Scientist: The target is a chemoreceptor zinc-binding domain-containing protein from Gammaproteobacteria, possibly just one domain of it.

Its sequence is: MTIIKEIDAAVGAHGAWKQKLRNAINTGECESTPERVKQDNNCSFGKWLHYRIEEQYKASPYYEEVVSLHAAFHREAGSILALALNGDVEAASEKMKLCSEFSSLSASLTAKMREWQEFLQSEMKKQA

The starting minibinder is: QEEEERLESDINFFYNFRQDFQDMLEEFREKRESGELSEEFIRAFIKFLGFYFREMAYRLRRR

Structure prediction before any mutation:
């Protein structure tokens, strides 16, 4: 899968986390554990970022910022999941509101992923 | 196959957007009723809408 497709899939996957966490709050259940979700190397994009991405892309400031935002996003998502599974519905819900760290990380991560993708697409057109 | 994957992605985006927007409106209503509607909240609300509009623009351009 190309780097463009990897980033596109990642945006979709990470954009869905708000609904996943909402469902966990509503049901008290989730297939994943807070410990696994807090780790930035268990999701498909995280495995690619750390283990399969071509070395040439790791020198980019985009790579550094996406890795950082992605790790912070997962830590926050896992913390919310832990609250949800522990039955602390009010605290979990509060951490998902618009002024929350989760909402800020979600928007920042996705924006940086799209900026990286756009930069890469621009560079590929120069080579054509 | 690629066209089907793109369509499915856009459909999922629309459903996520609809749910998130409903949640945002409910939060707005709650803040208004409690008297806690602040400039910080309004800025966050507008910022999140901007995120969704930029993502919609991306999906239109990639066609």
């Amino acid at each position: 899968m190309t780097i463009i497709k990897e980033i596109d899939a990642a945006v979709g996957a990470h954009g869905a986390w708000k609904q996943k966490l909402r469902n966990a709050i509503n049901t008290g259940e989730c297939e994943s554990t807070p410990e696994r979700v807090k780790q930035d190397n268990n999701c498909s994009f995280g495995k690619w970022l750390h283990y399969r991405i071509e070395e040439q892309y790791k020198a980019s400031p985009y790579y550094e910022e996406v890795v950082s935002l992605h790790a912070a996003f997962h830590r926050e998502a896992g913390s919310i999941l832990a609250l949800a599974l522990n039955g602390d519905v009010e605290a979990a819900s509060e951490k998902m509101k618009l002024c929350s760290e989760f909402s800020s990380l979600s928007a920042s991560l996705t924006a940086k992923m799209r900026e990286w993708q756009e930069f890469l697409q621009s560079e590929m057109k120069k080579q054509a | 196959q690629e066209e089907e994957e793109r369509l499915e992605s856009d459909i999922n985006f629309f459903y996520n957007f609809r749910q998130d927007f409903q949640d945002m409106l409910e939060e707005f209503r709650e803040k208004r009723e409690s008297g806690e509607l602040s400039e910080e909240f309004i800025r966050a609300f507008i910022k999140f809408l901007g995120f969704y509009f930029r993502e919609m623009a991306y999906r239109l351009r990639r066609r």

How does this design sit?

Colleague: Its two helices lie across a mostly helical surface. Binder residues M24, F41, A44, F45 and F48 gather around L98 in a target loop, while binder E27 hydrogen-bonds to that leucine's backbone. Farther along, binder F51 rests on target T110, and binder Y58 hydrogen-bonds to target D8, R114 and Q117. The binder's E2, E55 and R62 form salt bridges with the target's K5, R114 and D8, respectively.

All structures, gains, losses and ties here are computed estimates, not measurements. Each variant is built on, and compared with, the best design so far, called the reference.

Scientist: What does Y15Q do to the binder?

Colleague: The model finds it about as likely to bind, so the starting design remains the reference. Neither tyrosine nor glutamine makes lasting contact with the target from this spot on the first helix.

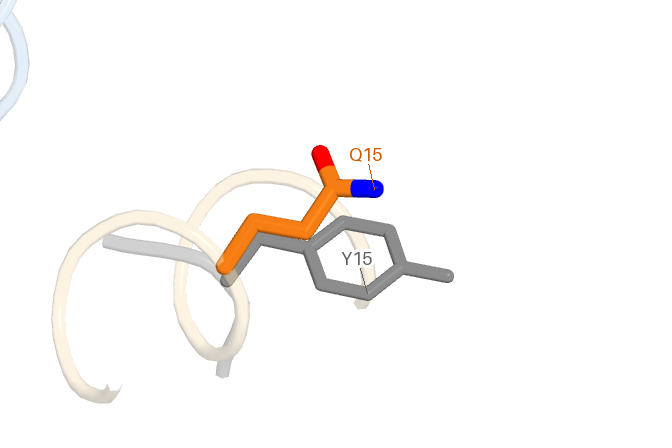
Y15Q, with the old side chain gray and the new one orange; target residues, blue in close-ups, are too distant to appear. Here and below, any dashes link polar atoms that lie close in one sampled model; the description keeps to bonds found in a majority of the models.

Scientist: And F51V, on the second helix?

Colleague: That variant is more likely to bind, by the model, and becomes the reference. Valine keeps the contact with target T110 and adds A107. Binder D20 and R54 gain salt bridges to target R22 and E115, though binder Y58 loses its hydrogen bond to target Q117. The smaller side chain may let the helices settle closer.

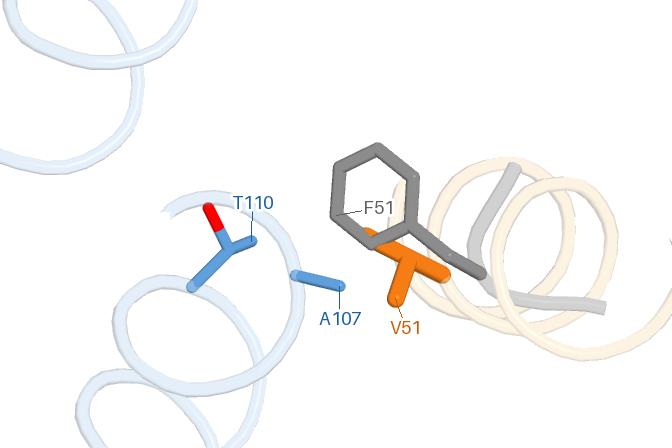
F51V beside target A107 and T110.

Scientist: What about S9D with F48Y?

Colleague: Predicted binding becomes more likely, and both mutations carry forward. Binder D9 grazes target G12, where serine had no stable contact. Binder Y48 stays on target L98 and also reaches S103, a polar neighbor that may suit tyrosine. Their separate contributions are unknown.

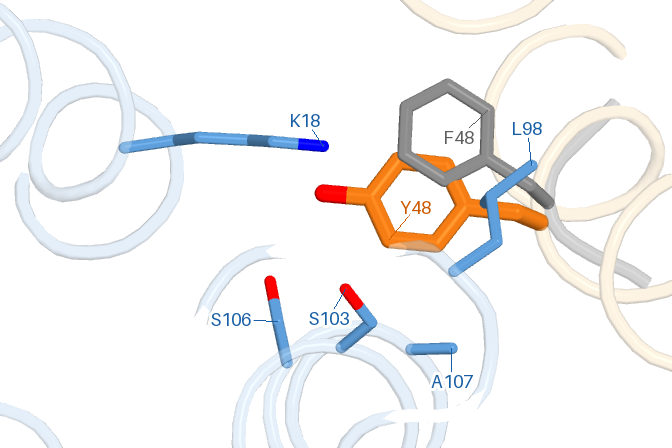
F48Y among target K18, L98, S103, S106 and A107.

Scientist: Suppose N16E comes with E27K.

Colleague: The model rates that far less likely to bind, so neither stays. It cannot place the binder with confidence, leaving no new contacts to read. Binder N16 only brushed the target, whereas E27 lay against target K97 and L98. A lysine facing K97 could be repelled, but N16E may also matter.

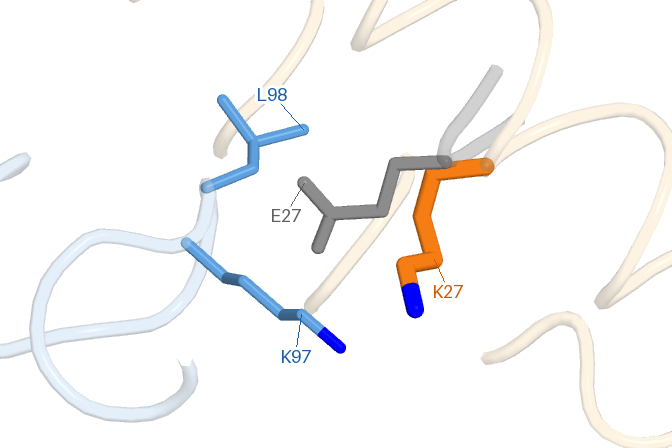
E27K with target K97 and L98.

Scientist: How do F41L and E55A fare?

Colleague: Binding is far less likely in the prediction, and the reference stands. Binder L41 touches target L98 but loses C99. Alanine cannot keep binder E55's salt bridge to target R114, and lies against target G15 in a shifted pose. Disturbing two separate patches at once may explain the shift.

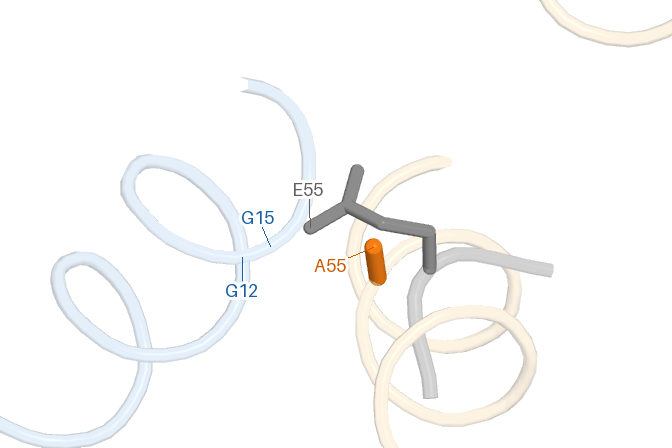
E55A near target G12 and G15, with the old binder laid onto the new pose.

Scientist: And D20E together with R62Q?

Colleague: By the model, this pair is less likely to bind, and it is dropped. Binder E20 keeps aspartate's contacts with target K18 and R22, but binder Q62 gives up the salt bridge to target D8. That missing charge pair is the more visible explanation, though it isn't isolated.

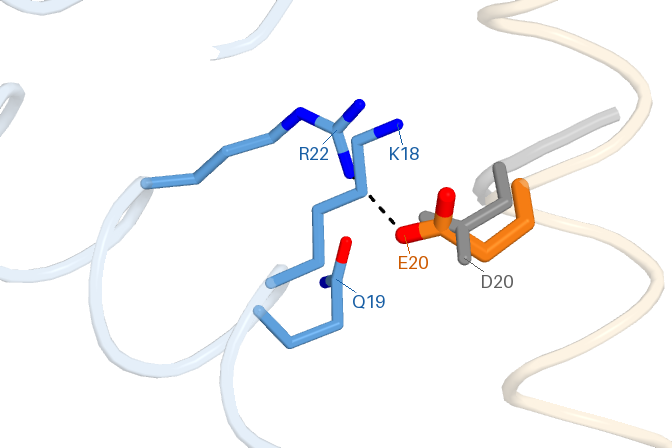
D20E beside target K18, Q19 and R22.

Scientist: What happens with E2D, N16Y and E27Q?

Colleague: The computed likelihood of binding falls, so the reference holds. Binder D2 still pairs with target K5, and binder Q27 preserves the loop contacts. Binder Y16 presses against target A16 and Q19, which asparagine only skimmed. With contacts kept or added, they don't explain the decline.

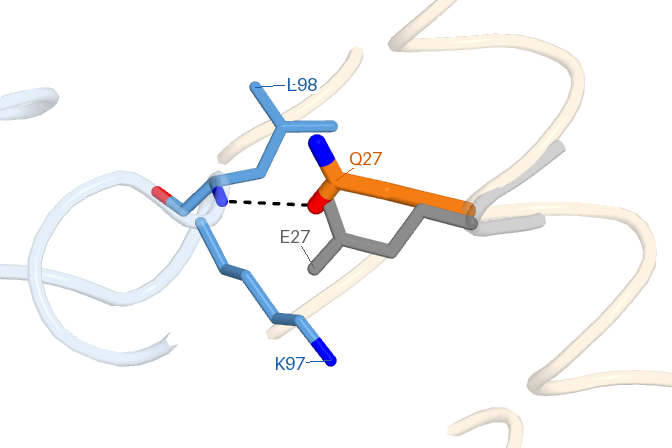
E27Q next to target K97 and L98.

Scientist: What if D20E is paired with E55R?

Colleague: That is far less likely to bind, by the model, and is set aside. No reliable pose emerges. Binder E55 paired with target R114, so arginine would bring two positive charges together. Repulsion is plausible, although D20E may share responsibility.

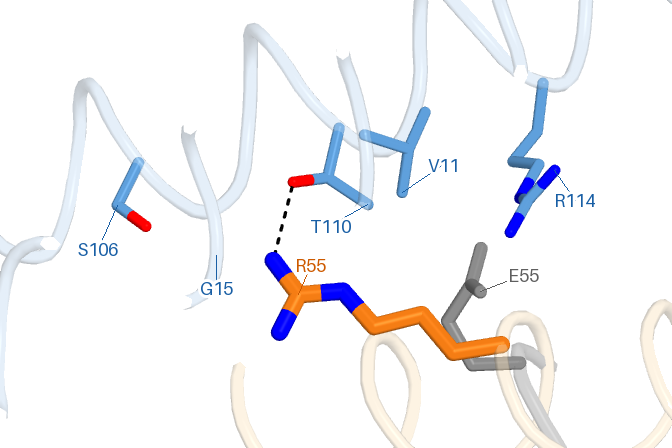
E55R with target V11, G15, S106, T110 and R114.

Scientist: How about R61L alone?

Colleague: The predicted chance of binding hardly moves, and the reference keeps R61. Leucine loses arginine's salt bridge to target E118 and finds no replacement partner, which suggests that this particular bridge is dispensable.

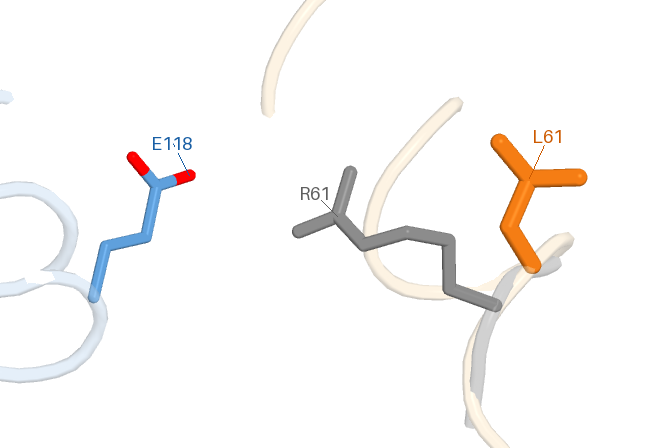
R61L near target E118.

Scientist: And E26D, F45M and Y48F?

Colleague: They leave binding about as likely in the model, and aren't adopted. Binder position 26 stays off the target, and M45 covers target L98 as phenylalanine did. Binder F48 keeps target L98 but loses S103. The cluster seems to tolerate some exchange of nonpolar side chains.

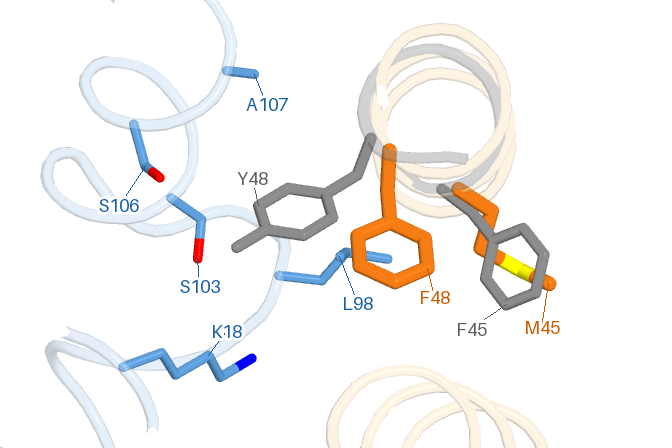
Y48F and F45M among target K18, L98, S103, S106 and A107.

Scientist: What comes of E27Q with Y48M?

Colleague: The model makes this variant more likely to bind, and it is the new reference. Binder Q27 keeps target K97 and the hydrogen bond to L98's backbone, though it no longer packs against L98. Binder M48 trades target L98 for A107 while retaining S103, and binder D20 gains a salt bridge to target K18. Flexible methionine may fit those small helix residues better than a ring, but either mutation could be responsible.

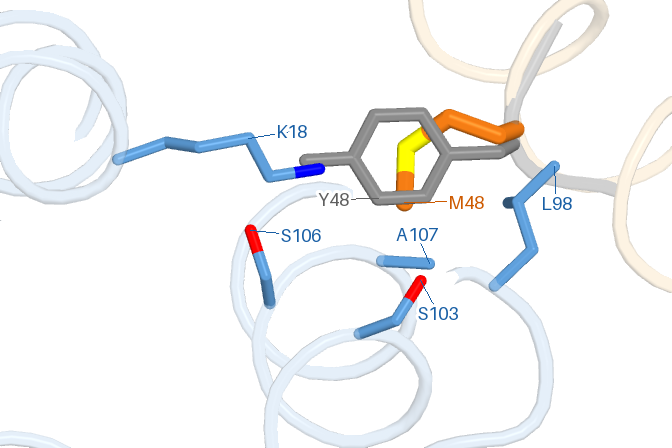
Y48M with target K18, L98, S103, S106 and A107.

Scientist: What about E40K, K47Q and Y58I?

Colleague: Binding is predicted to be about equally likely, so nothing carries forward. Binder position 40 touches target C99 with either charge. Binder Q47 loses lysine's contact with target A107. Binder I58 stays against target R114 but loses Q117 and the hydrogen bond to D8. Those contacts may be expendable, or the mutations may offset one another.

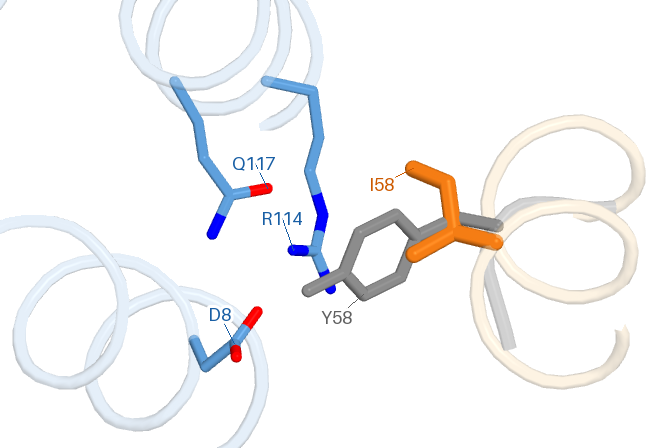
Y58I beside target D8, R114 and Q117.

Scientist: And Y58I with N16Q and F41M?

Colleague: This combination is less likely to bind, by the model, and is discarded. Binder I58 again keeps only target R114. Binder Q16 moves from target Q19 to a backbone hydrogen bond with G15, while binder M41 retains target L98 and C99. Since Y58I also appears in a neutral variant, suspicion leans toward its companions.

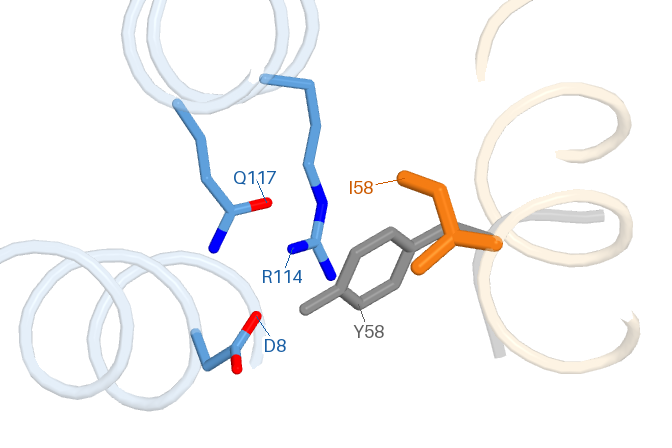
Y58I in this variant, with target D8, R114 and Q117.

Scientist: What do N12I and R63Q do?

Colleague: The model sees no real change in the likelihood of binding, and the reference stays. Neither binder position, one on the first helix and one at the chain's end, engages the target steadily before or after.

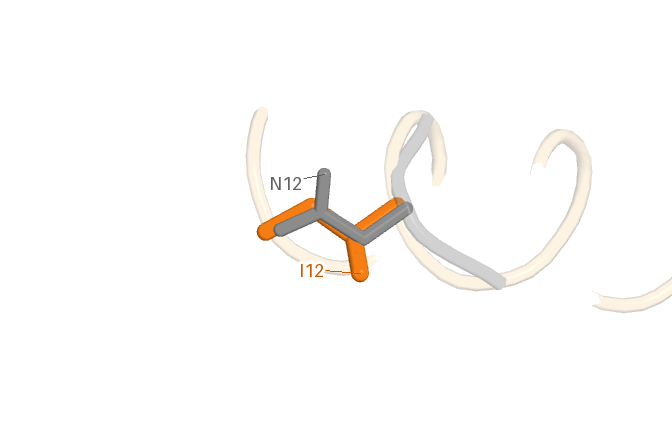
N12I, with no target residue near enough to draw.

Scientist: How about F14L, K47Q and R63Q?

Colleague: That variant comes out about as likely to bind in the prediction, so it isn't kept. Binder positions 14 and 63 have no lasting target partners. Binder Q47 loses target A107, and binder R54 loses a salt bridge to target E118, with no apparent net cost.

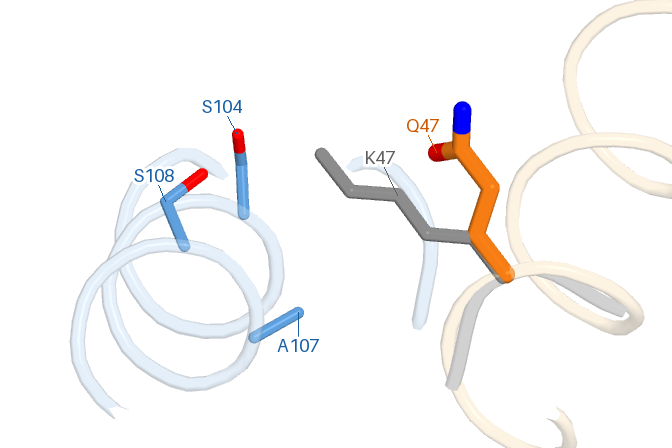
K47Q near target S104, A107 and S108.

Scientist: And M24F with F41L?

Colleague: The modelled chance of binding drops sharply, and both are rejected. Binder F24 still meets target L98, and binder L41 still meets L98 and C99, but binder A44 loses target C99 and binder E2 loses target K5. Moving bulk around the loop may disturb the fit. F41L now features in two large declines, though never alone.

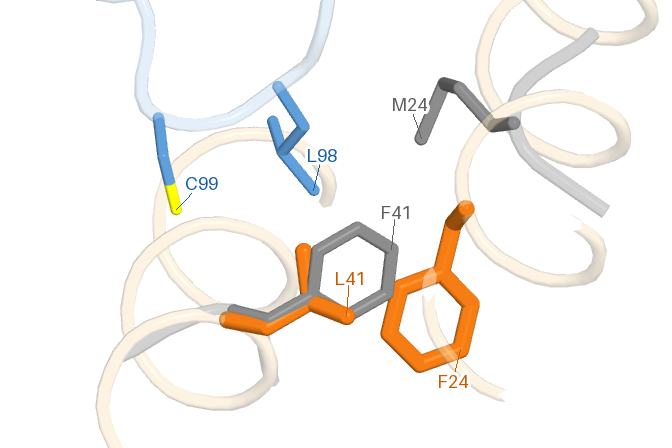
F41L and M24F around target L98 and C99.

Scientist: What happens with K47Q, G50T and R63Q?

Colleague: Binding is more likely, by the model, and all three enter the reference. Binder Q47 stays against target A107 this time, while binder T50 and Q63 make no persistent contact. A few contacts vanish elsewhere, so the interface doesn't explain the gain. The two glutamines also occur in a neutral variant, which hints at G50T. Replacing a flexible glycine could steady the second helix, but that mutation isn't tested alone.

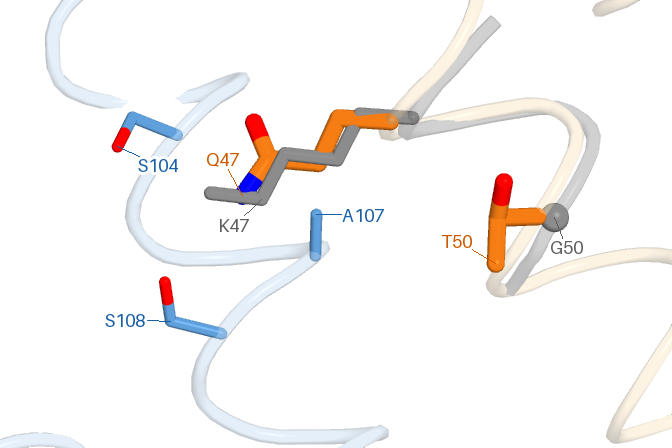
K47Q and G50T with target S104, A107 and S108.

Scientist: What does E33R do?

Colleague: It leaves the computed likelihood of binding about level, so the binder keeps E33. Neither side chain holds on to the target, which probably explains why reversing the charge matters little.

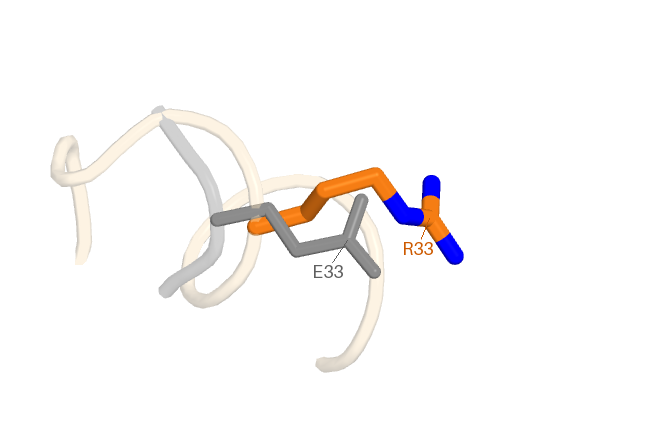
E33R, with no target residue within drawing range.

Scientist: And S38T with M56F?

Colleague: The variant is about as likely to bind, by the model, and the reference is unchanged. Neither binder position, in the connecting loop or the second helix, has a steady target partner. Extra packing appears elsewhere against target Q19 and R22, without evident benefit.

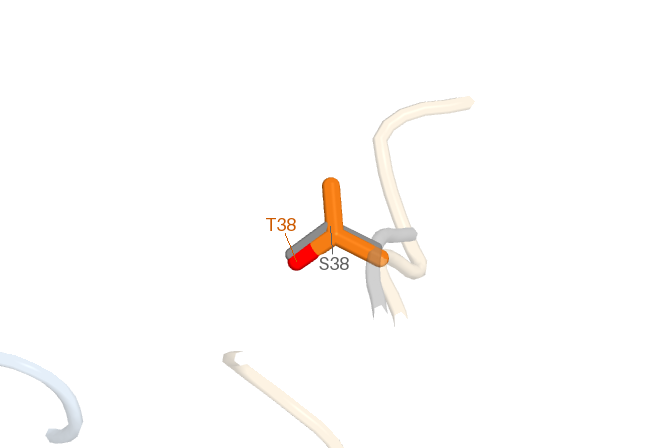
S38T, with no target residue close enough to show.

Scientist: Which design is best overall?

Colleague: The one carrying S9D, E27Q, K47Q, F48M, G50T, F51V and R63Q. It is predicted to be far more likely to bind than the start, with a confidently modelled interface.

Its sequence is: QEEEERLEDDINFFYNFRQDFQDMLEQFREKRESGELSEEFIRAFIQMLTVYFREMAYRLRRQ

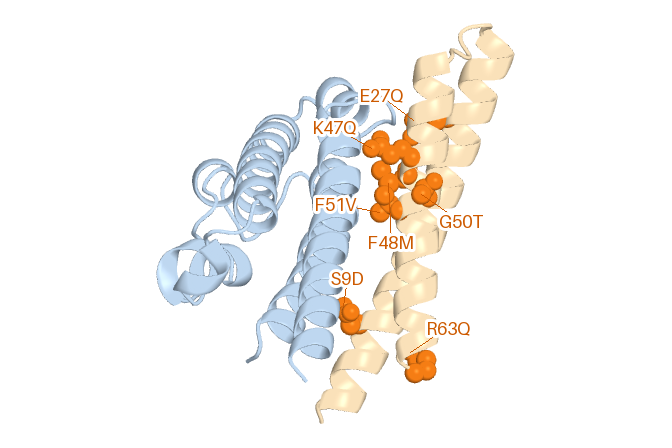
The final complex, with the target pale blue, the binder pale orange and side chains that differ from the start as orange spheres.

Scientist: So what does this target want from a binder?

Colleague: The predictions favor a nonpolar cradle for target L98 and C99, built from binder M24, F41, A44 and F45, with Q27 hydrogen-bonding to the target loop's backbone. Against target S103, A107 and T110, they favor modest nonpolar side chains: valine at binder position 51, the only gain traced to a single mutation, and possibly methionine at 48. Threonine in place of glycine at 50 may help indirectly.

They also favor complementary charges around that packing: binder E2 opposite target K5, binder D20 and D23 at the target's K18 and R22 patch, binder E55 opposite target R114, and binder R62 opposite target D8. Binder Y58 spans target D8, R114 and Q117, though it may be replaceable.

With the caution that these mutations come in combinations, the predictions argue against losing the binder's acid at 55, its base at 62 or its aromatic ring at 41. They also disfavor lysine at 27, a longer acid at 20 and larger side chains at 16. Extra contacts alone don't reliably make predicted binding more likely.